A site that mixes greasy and charged groups poses a double chemical problem: a binder has to cover the nonpolar surface while giving the nearby polar groups partners to replace the water they lose. The target here, a bacterial KilA-N DNA-binding domain-containing protein, presented such a site, mostly on helices. The binder was a 67-residue minibinder with three helices.

Target sequence: MSDNELVFVPLELIENKILLLRGKKVMLDRDLATLYGVKTHVLNQAVRRNLKRFPSDFMFQLTQTEAKNLISQFVISSWGGLRKYPFVFTEQGVAMLSGILSSDRAIAVNIQIMRTFTKLRGMTKLRHPEAKRSGVRGIS

Starting binder sequence: QRISLRNLGFPNAREFLADIRELRRENIASGEAAEAAGPEGLASEASIEFQDAVLLEVLEEWEREEQ

Folding the sequences together gives this model.
């Protein structure tokens, strides 16, 4: 495949979407959906039809506490709250998403995402979702 | 760091890729891939082949880090 003029996502944009949660690098379902160019519910429906390939090491749903911490990070107000807590995908989960992505554009974006995760494996400076001063890194 | 593909049920990078490819085949067979592709249509064989090559490269790098 030649380097066609596929959509290119700036690396910094992808890096800013990678969170450290429960000691794992993850991305939110809605952030992935936006990058892929699909609606969040479409992505989640495709995953739900294939749950056996997304064990908890690949994908998990945020707890209320985790979701509230993320809302404080990204939302100016707490209006509306979360009606469904988001799912997040680990590196392995993003790799498995390759099996459900169907367009050239989504595939190209997913390649960039996986390369970003790989780049960050040797780094310790990631954006932490902890708005609270607890100092606990994830749930033990 | 010691996340291992074996601990996730995949003995090596090629087995993980094989599982991803099987998922893709299932989605194509069910018609879900065509619906998800939208107006741009399904990914080309060349694009899929390139993705699989990149996936293997990345997964093999993860595998080496687990040694």
């Amino acid at each position: 495949m030649s380097d066609n003029e596929l959509v290119f996502v700036p690396l910094e944009l992808i890096e800013n979407k990678i969170l450290l949660l429960r000691g794992k690098k993850v991305m939110l379902d809605r952030d992935l959906a936006t990058l892929y160019g699909v609606k969040t519910h479409v992505l989640n429906q495709a995953v739900r039809r294939n749950l056996k390939r997304f064990p908890s090491d690949f994908m998990f749903q945020l707890t209320q506490t985790e979701a509230k911490n993320l809302i404080s990070q990204f939302v100016i107000s707490s209006w509306g709250g979360l009606r469904k807590y988001p799912f997040v995908f680990t590196e392995q989960g993003v790799a498995m998403l390759s099996g459900i992505l169907s367009s050239d554009r989504a595939i190209a974006v997913n390649i960039q995402i996986m390369r970003t995760f790989t780049k960050l494996r040797g780094m310790t400076k990631l954006r932490h979702p902890e708005a609270k001063r607890s100092g606990v890194r994830g749930i033990s | 760091q010691r996340i291992s593909l074996r601990n996730l049920g995949f003995p090596n990078a090629r087995e993980f890729l094989a599982d991803i490819r099987e998922l893709r085949r299932e989605n194509i067979a069910s018609g879900e891939a065509a619906e998800a592709a939208g107006p741009e249509g399904l990914a080309s064989e060349a694009s899929i082949e390139f993705q699989d090559a990149v996936l293997l490269e990345v997964l093999e790098e993860w595998e080496r880090e687990e040694q």

All structures and effects on binding were computed, and none was tested experimentally. Each mutant carried substitutions in the binder and was compared with the parent, meaning the best design up to that point.

The first mutant combined A to L at position 37 with L to V at position 55. Per the model, it probably left recognition of the target intact. In helix 2, L37 reached target S103 as well as S102, while in helix 3 the shorter V55 kept target M114 but lost S98. Binder L8 and F10 also shed some packing. The starting design remained the parent.

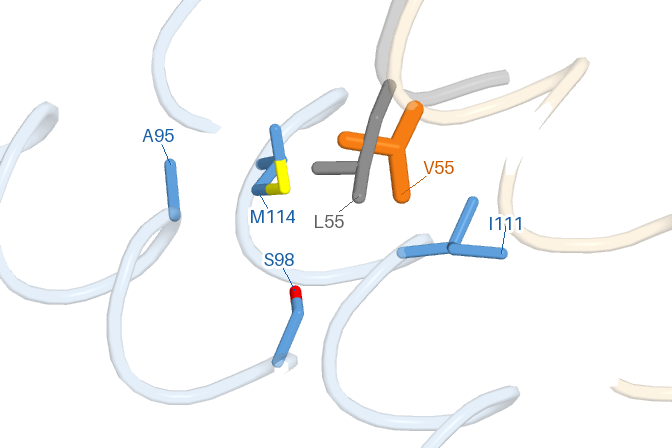
L to V at position 55 is shown near target S98 and M114, with the old side chain gray, the new one orange and target residues blue. Each close-up shows one of several predicted models, with close polar atoms joined by dashes; the text counts only contacts that most of the models share.

S to A at position 47 was predicted to be affinity-neutral and was not kept. Removing the hydroxyl cost helix 3 a hydrogen bond to target D104. That bond apparently added little, as is common where water can substitute.

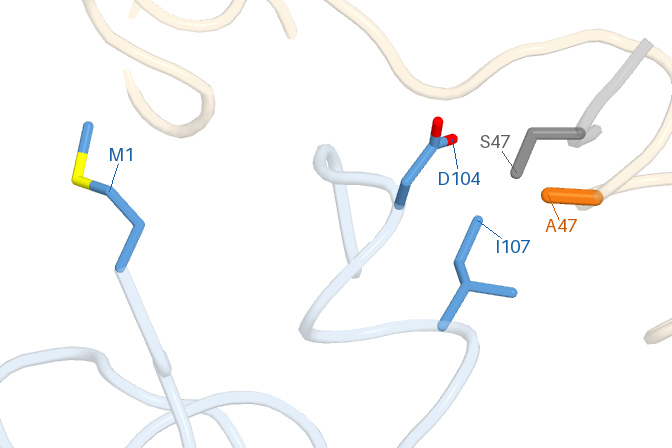
S to A at position 47, with target D104 and I107.

I to W at position 20, paired with Q to N at position 51, was predicted to destabilize the complex severely. In the parent, I20 lay against target A95, M96 and S98, while Q51 hydrogen-bonded to target S98 and touched I107 and I111. The mutant could not be placed reliably, so crowding by tryptophan and the shorter reach of asparagine were only possible explanations.

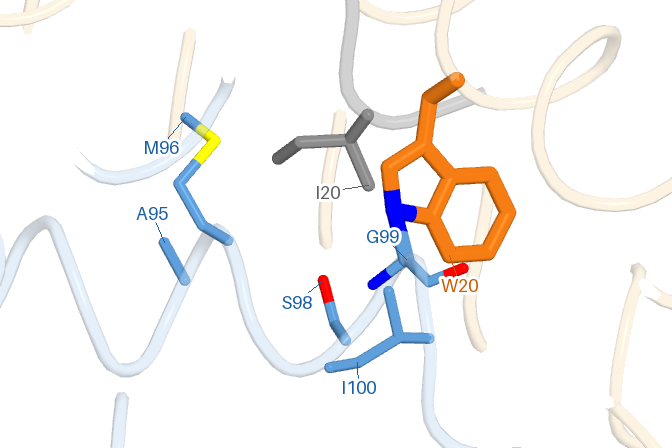
I to W at position 20, with target A95, M96 and S98.

Once E to D at position 22 and F to Y at position 50 were made, the modeled interaction stayed about as strong as the parent's. D22 lost the salt bridge to target R53, and Y50 gave up the packing against target I111. Neither contact seemed essential, but the pair offered no gain and was set aside.

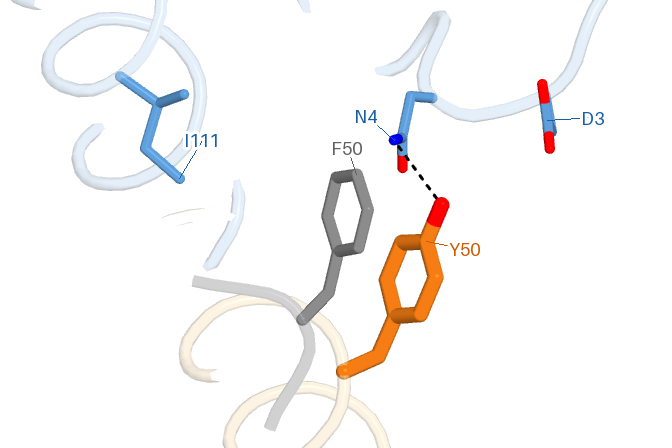
F to Y at position 50, with target D3, N4 and I111.

Per the model, A to K at position 37 with L to E at position 55 probably impaired recognition greatly. A37 had rested on target S102, and L55 on target S98 and M114, but the mutant had no dependable binding arrangement. Burying a carboxylate beside methionine may have been costly, although the lysine could also have contributed.

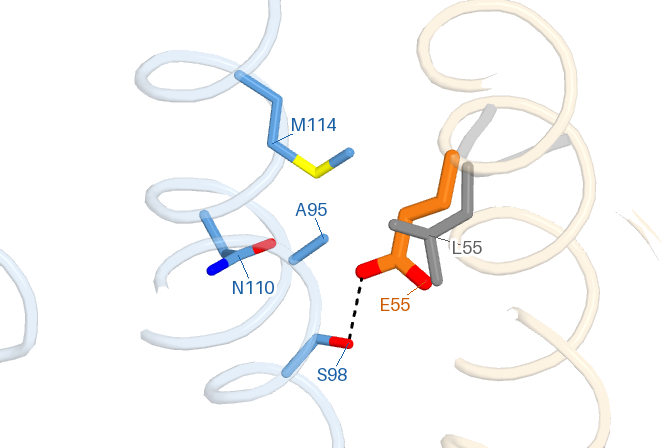
L to E at position 55, with target S98 and M114.

I to F at position 48 was predicted to be affinity-enhancing. The isoleucine in helix 3 had only grazed target I107, whereas phenylalanine packed against it. The longer, flat side chain presumably covered more nonpolar surface, outweighing some packing lost by binder L8 and F10. This mutant became the parent.

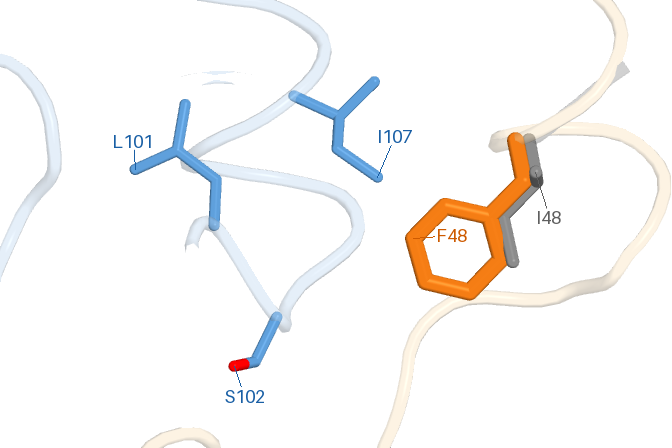
I to F at position 48, with target L101, S102 and I107.

L to F at position 23 with N to S at position 27 left the computed stability of the complex about unchanged. In helix 1, F23 retained the leucine's partners, target N50, R53, M96, G99 and I100, and added target F54. S27 preserved the hydrogen bond to the backbone of target G99. Even with new polar contacts from helix 2, the mutant did not displace the parent.

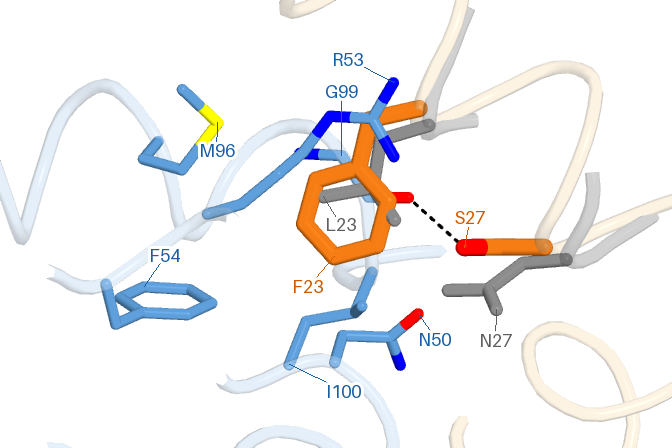
L to F at position 23 and N to S at position 27, with target R53, F54, M96 and G99.

With R to N at position 24 and W to Y at position 62, the predicted interaction was badly undermined. N24 held target G99 as arginine had. Y62 hydrogen-bonded to target E91 and reached Q92, but lost the tryptophan's packing against target M114 and its hydrogen bond to T118. This suggested a role for the larger ring, though neither substitution was tried alone.

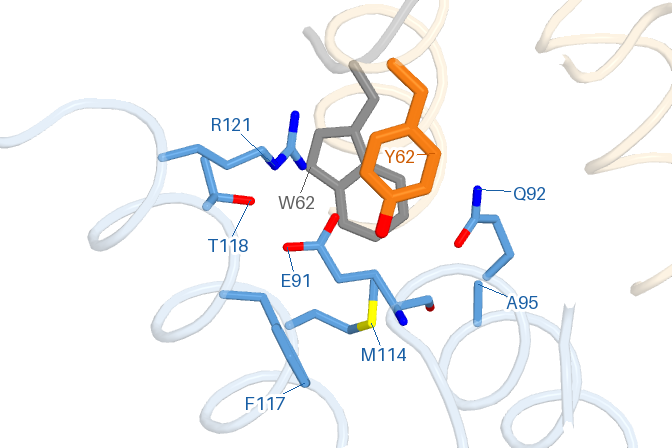
W to Y at position 62, with target E91, Q92, M114 and T118.

According to the model, F to Y at position 10 with A to V at position 36 probably enhanced recognition. A36 had scarcely reached target S102, while V36 settled against target I100, a natural partner for a branched hydrocarbon. Y10 skimmed target F58 and M96, where F10 had made no lasting contact. Binder L8 also regained packing, and binder E35 formed a salt bridge to target R49. Both substitutions passed into the new parent, their separate shares unknown.

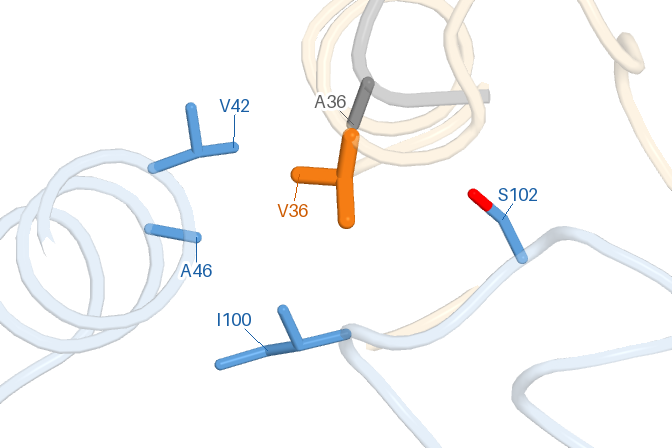
A to V at position 36, with target I100 and S102.

E to T at position 26 with A to H at position 43 was predicted to be affinity-reducing. T26 lost the salt bridge to target R53. H43 touched more of the target, hydrogen-bonding to its D104 and the backbone of its S102, but the alanine's main-chain bond to that serine disappeared. The added contacts apparently did not repay the losses.

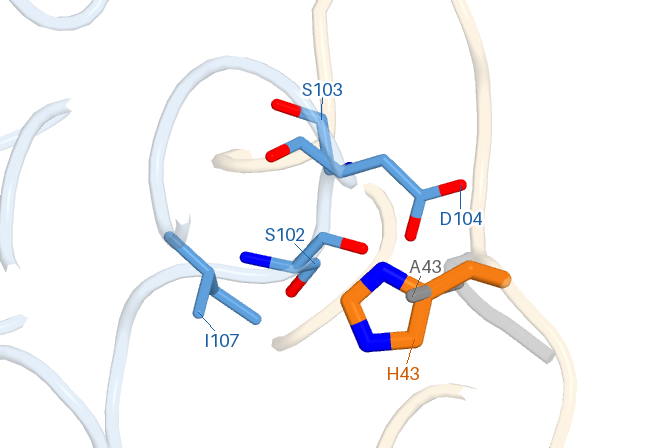
A to H at position 43, with target S102, S103, D104 and I107.

A to S at position 37 with A to R at position 43 destabilized the modeled complex. S37 moved its backbone hydrogen bond from target S102 to S103 and stopped packing against either. R43 lay along target S103 and D104 but, like histidine, lost the main-chain bond to S102. Close backbone approach to this target loop may have mattered more than side-chain reach.

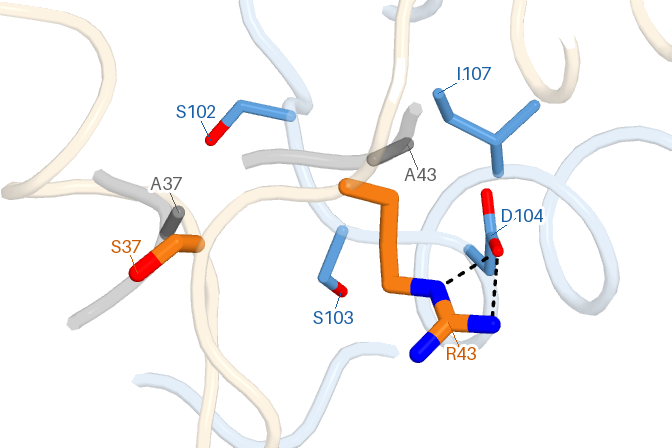
A to R at position 43 and A to S at position 37, with target S102, S103 and D104.

After D to Q at position 19 and A to Q at position 37, the interaction was predicted to weaken. Q19 replaced a salt bridge to target R53 with hydrogen bonds. Q37 reached target L101 and bonded to S103, but both it and binder A33 lost their backbone bonds to target S102. Either the missing charge or the altered loop contacts could have been responsible.

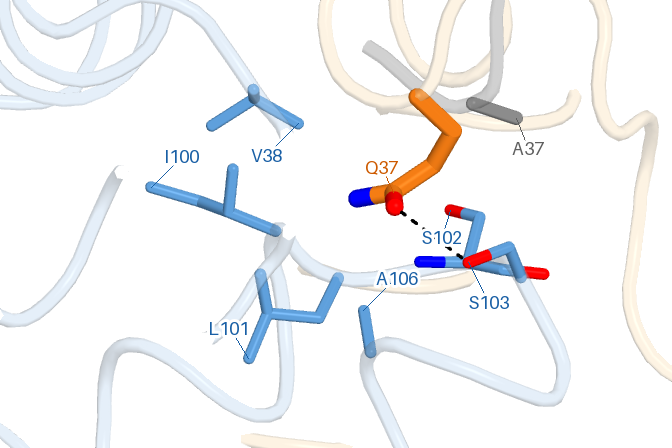
A to Q at position 37, with target L101, S102 and S103.

Per the model, A to L at position 37 with E to D at position 65 probably left recognition intact, and the parent stayed. D65 kept the salt bridge to target R121, suggesting that charge counted more than length there. L37 still lay against target S102 and S103, although the backbone bonds from binder positions 33 and 37 vanished. Those bonds therefore did not appear indispensable.

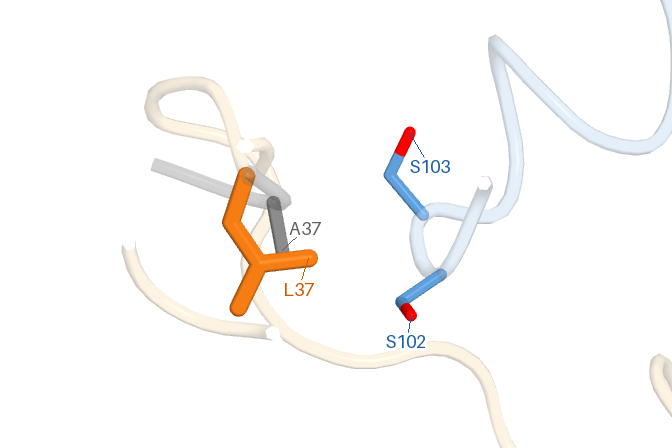
A to L at position 37, with target S102 and S103.

D to W at position 19 with A to T at position 33 was computed to be affinity-reducing. W19 traded the salt bridge to target R53 for a backbone hydrogen bond and packing against target F58 and M96. T33 kept its bond to target S102 and added packing. Meanwhile binder L8 lost target D57, F58 and Q92, perhaps displaced by the bulky indole.

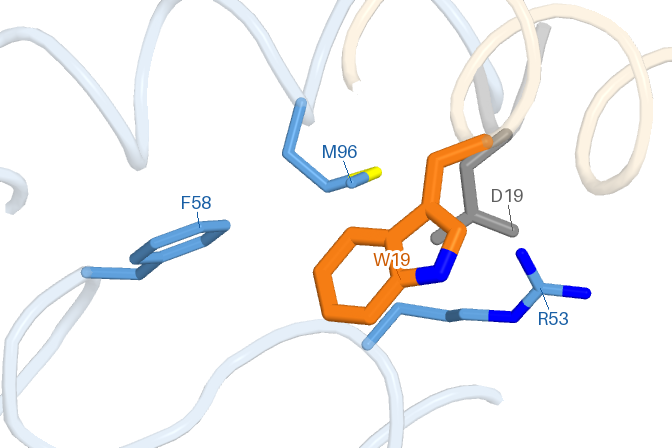
D to W at position 19, with target R53, F58 and M96.

E to P at position 32 was predicted to destabilize the complex. Both residues lay against target R49, so the local contacts did not explain the result. Proline lacks a backbone amide hydrogen and may have disturbed helix 2, and it also removed a negative charge near the arginine. Farther away, binder L8 and F16 lost contact with target Q92.

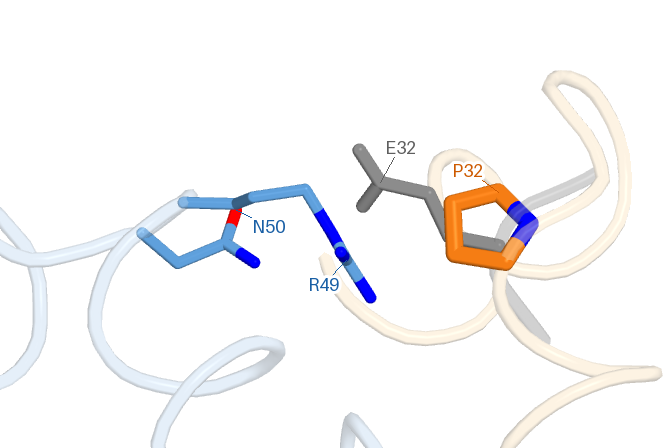
E to P at position 32, with target R49 and N50.

Once R to E at position 2 and L to F at position 59 were made, the predicted interaction was strengthened. Position 2 had no persistent target contact in either form, while F59 packed against target A95 in place of the leucine's partner, M114. Binder I3, S44 and S47 gained contacts with target E91, D104 and I107, respectively, and a few others were lost. The binder may have settled into a better fit, though neither substitution could be credited alone. This mutant became the parent.

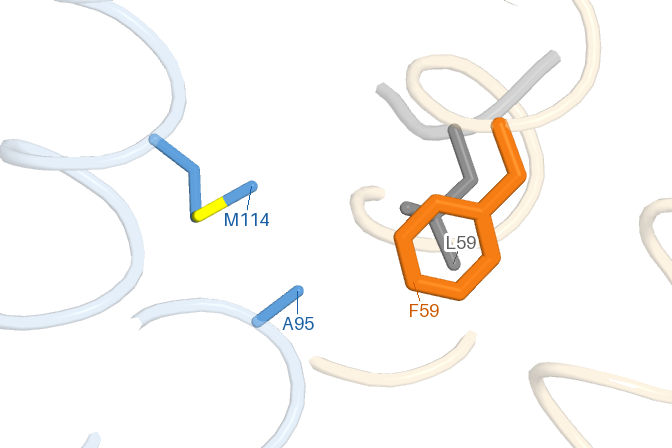
L to F at position 59, with target A95 and M114.

In the model, F to H at position 16 with F to N at position 48 probably impaired recognition severely. F16 had packed against target F58, A95 and M96, and F48 against target S102 and I107. Both polar replacements made only glancing contact, which likely loosened two separate hydrophobic anchors at once.

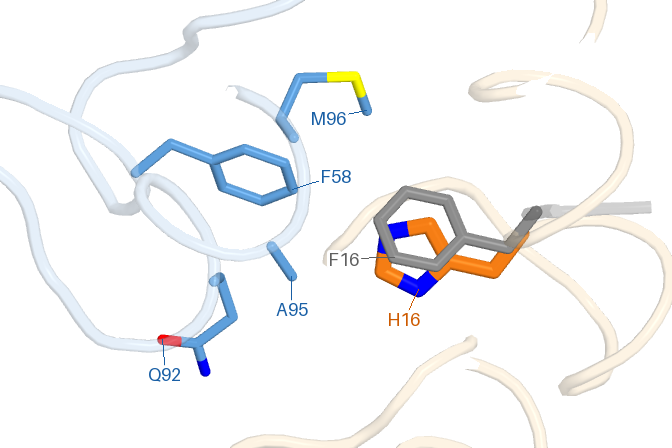
F to H at position 16, with target F58, A95 and M96.

D to F at position 19 with Q to N at position 51 was predicted to be strongly affinity-reducing. F19 lost the salt bridge to target R53 and hardly touched it. Q51 had spanned target S98, I107 and I111 and hydrogen-bonded to N110, whereas N51, shorter by a methylene, kept only I111. Both losses plausibly contributed.

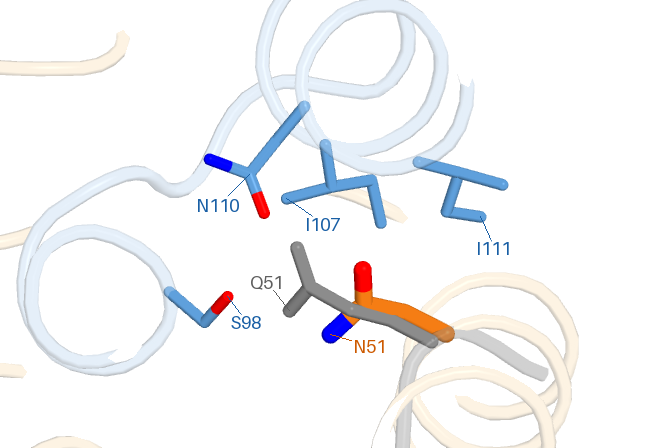
Q to N at position 51, with target S98, I107, N110 and I111.

F to I at position 16 greatly destabilized the modeled complex. Where phenylalanine had covered target F58, A95 and M96, isoleucine merely brushed M96. Because this substitution came alone, it indicated that hydrophobicity was not enough here, and that the ring's size and flat shape probably supplied the fit.

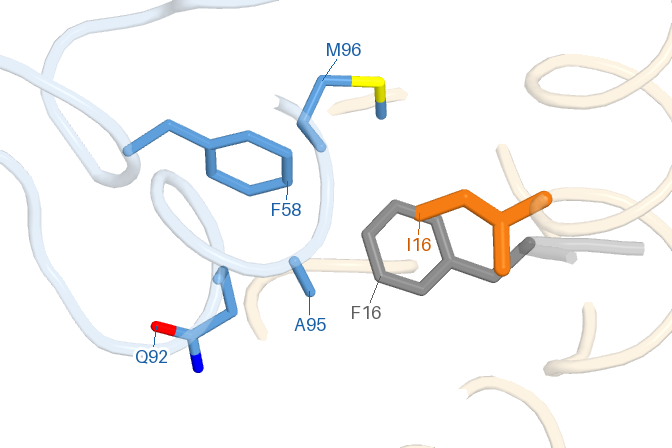
F to I at position 16, with target F58, A95 and M96.

The best design overall carried R to E at position 2, F to Y at position 10, A to V at position 36, I to F at position 48 and L to F at position 59. It was predicted to bind far better than the starting design, with a confidently modeled interface.

Final binder sequence: QEISLRNLGYPNAREFLADIRELRRENIASGEAAEVAGPEGLASEASFEFQDAVLLEVFEEWEREEQ

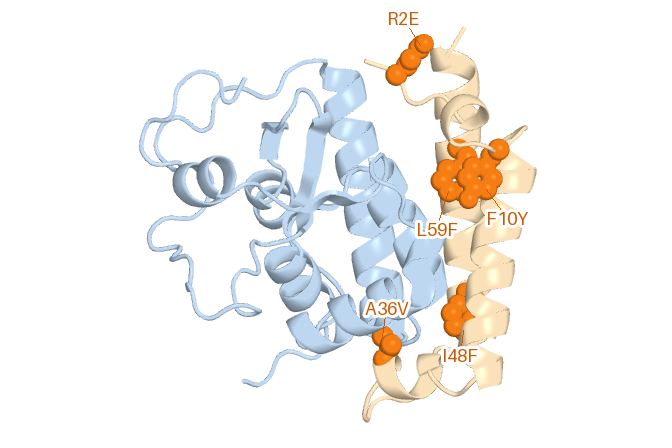
The final complex, with the target pale blue, the binder pale orange and side chains that differ from the start as orange spheres.

Taken together, the predictions favored aromatic side chains on the target's nonpolar patches. The clearest cases were binder F16, over target F58, A95 and M96, and binder F48, against target I107. Paired substitutions gave less direct support to binder V36 beside target I100, F59 beside target A95, and the retention of I20 and W62. With the same caveat, they favored acidic D19 and E26 facing target R53, the reach of glutamine at binder position 51, and a small residue at 43 whose backbone could meet target S102.

The predictions tolerated the conservative changes tried at binder positions 22, 23, 27, 47, 50, 55 and 65, as well as leucine at 37. They disfavored isoleucine at 16 and proline at 32, along with mutants that carried bulk at 20 or 43, polar side chains at 16, 37 or 48, a charge at 55, or no charge at 19.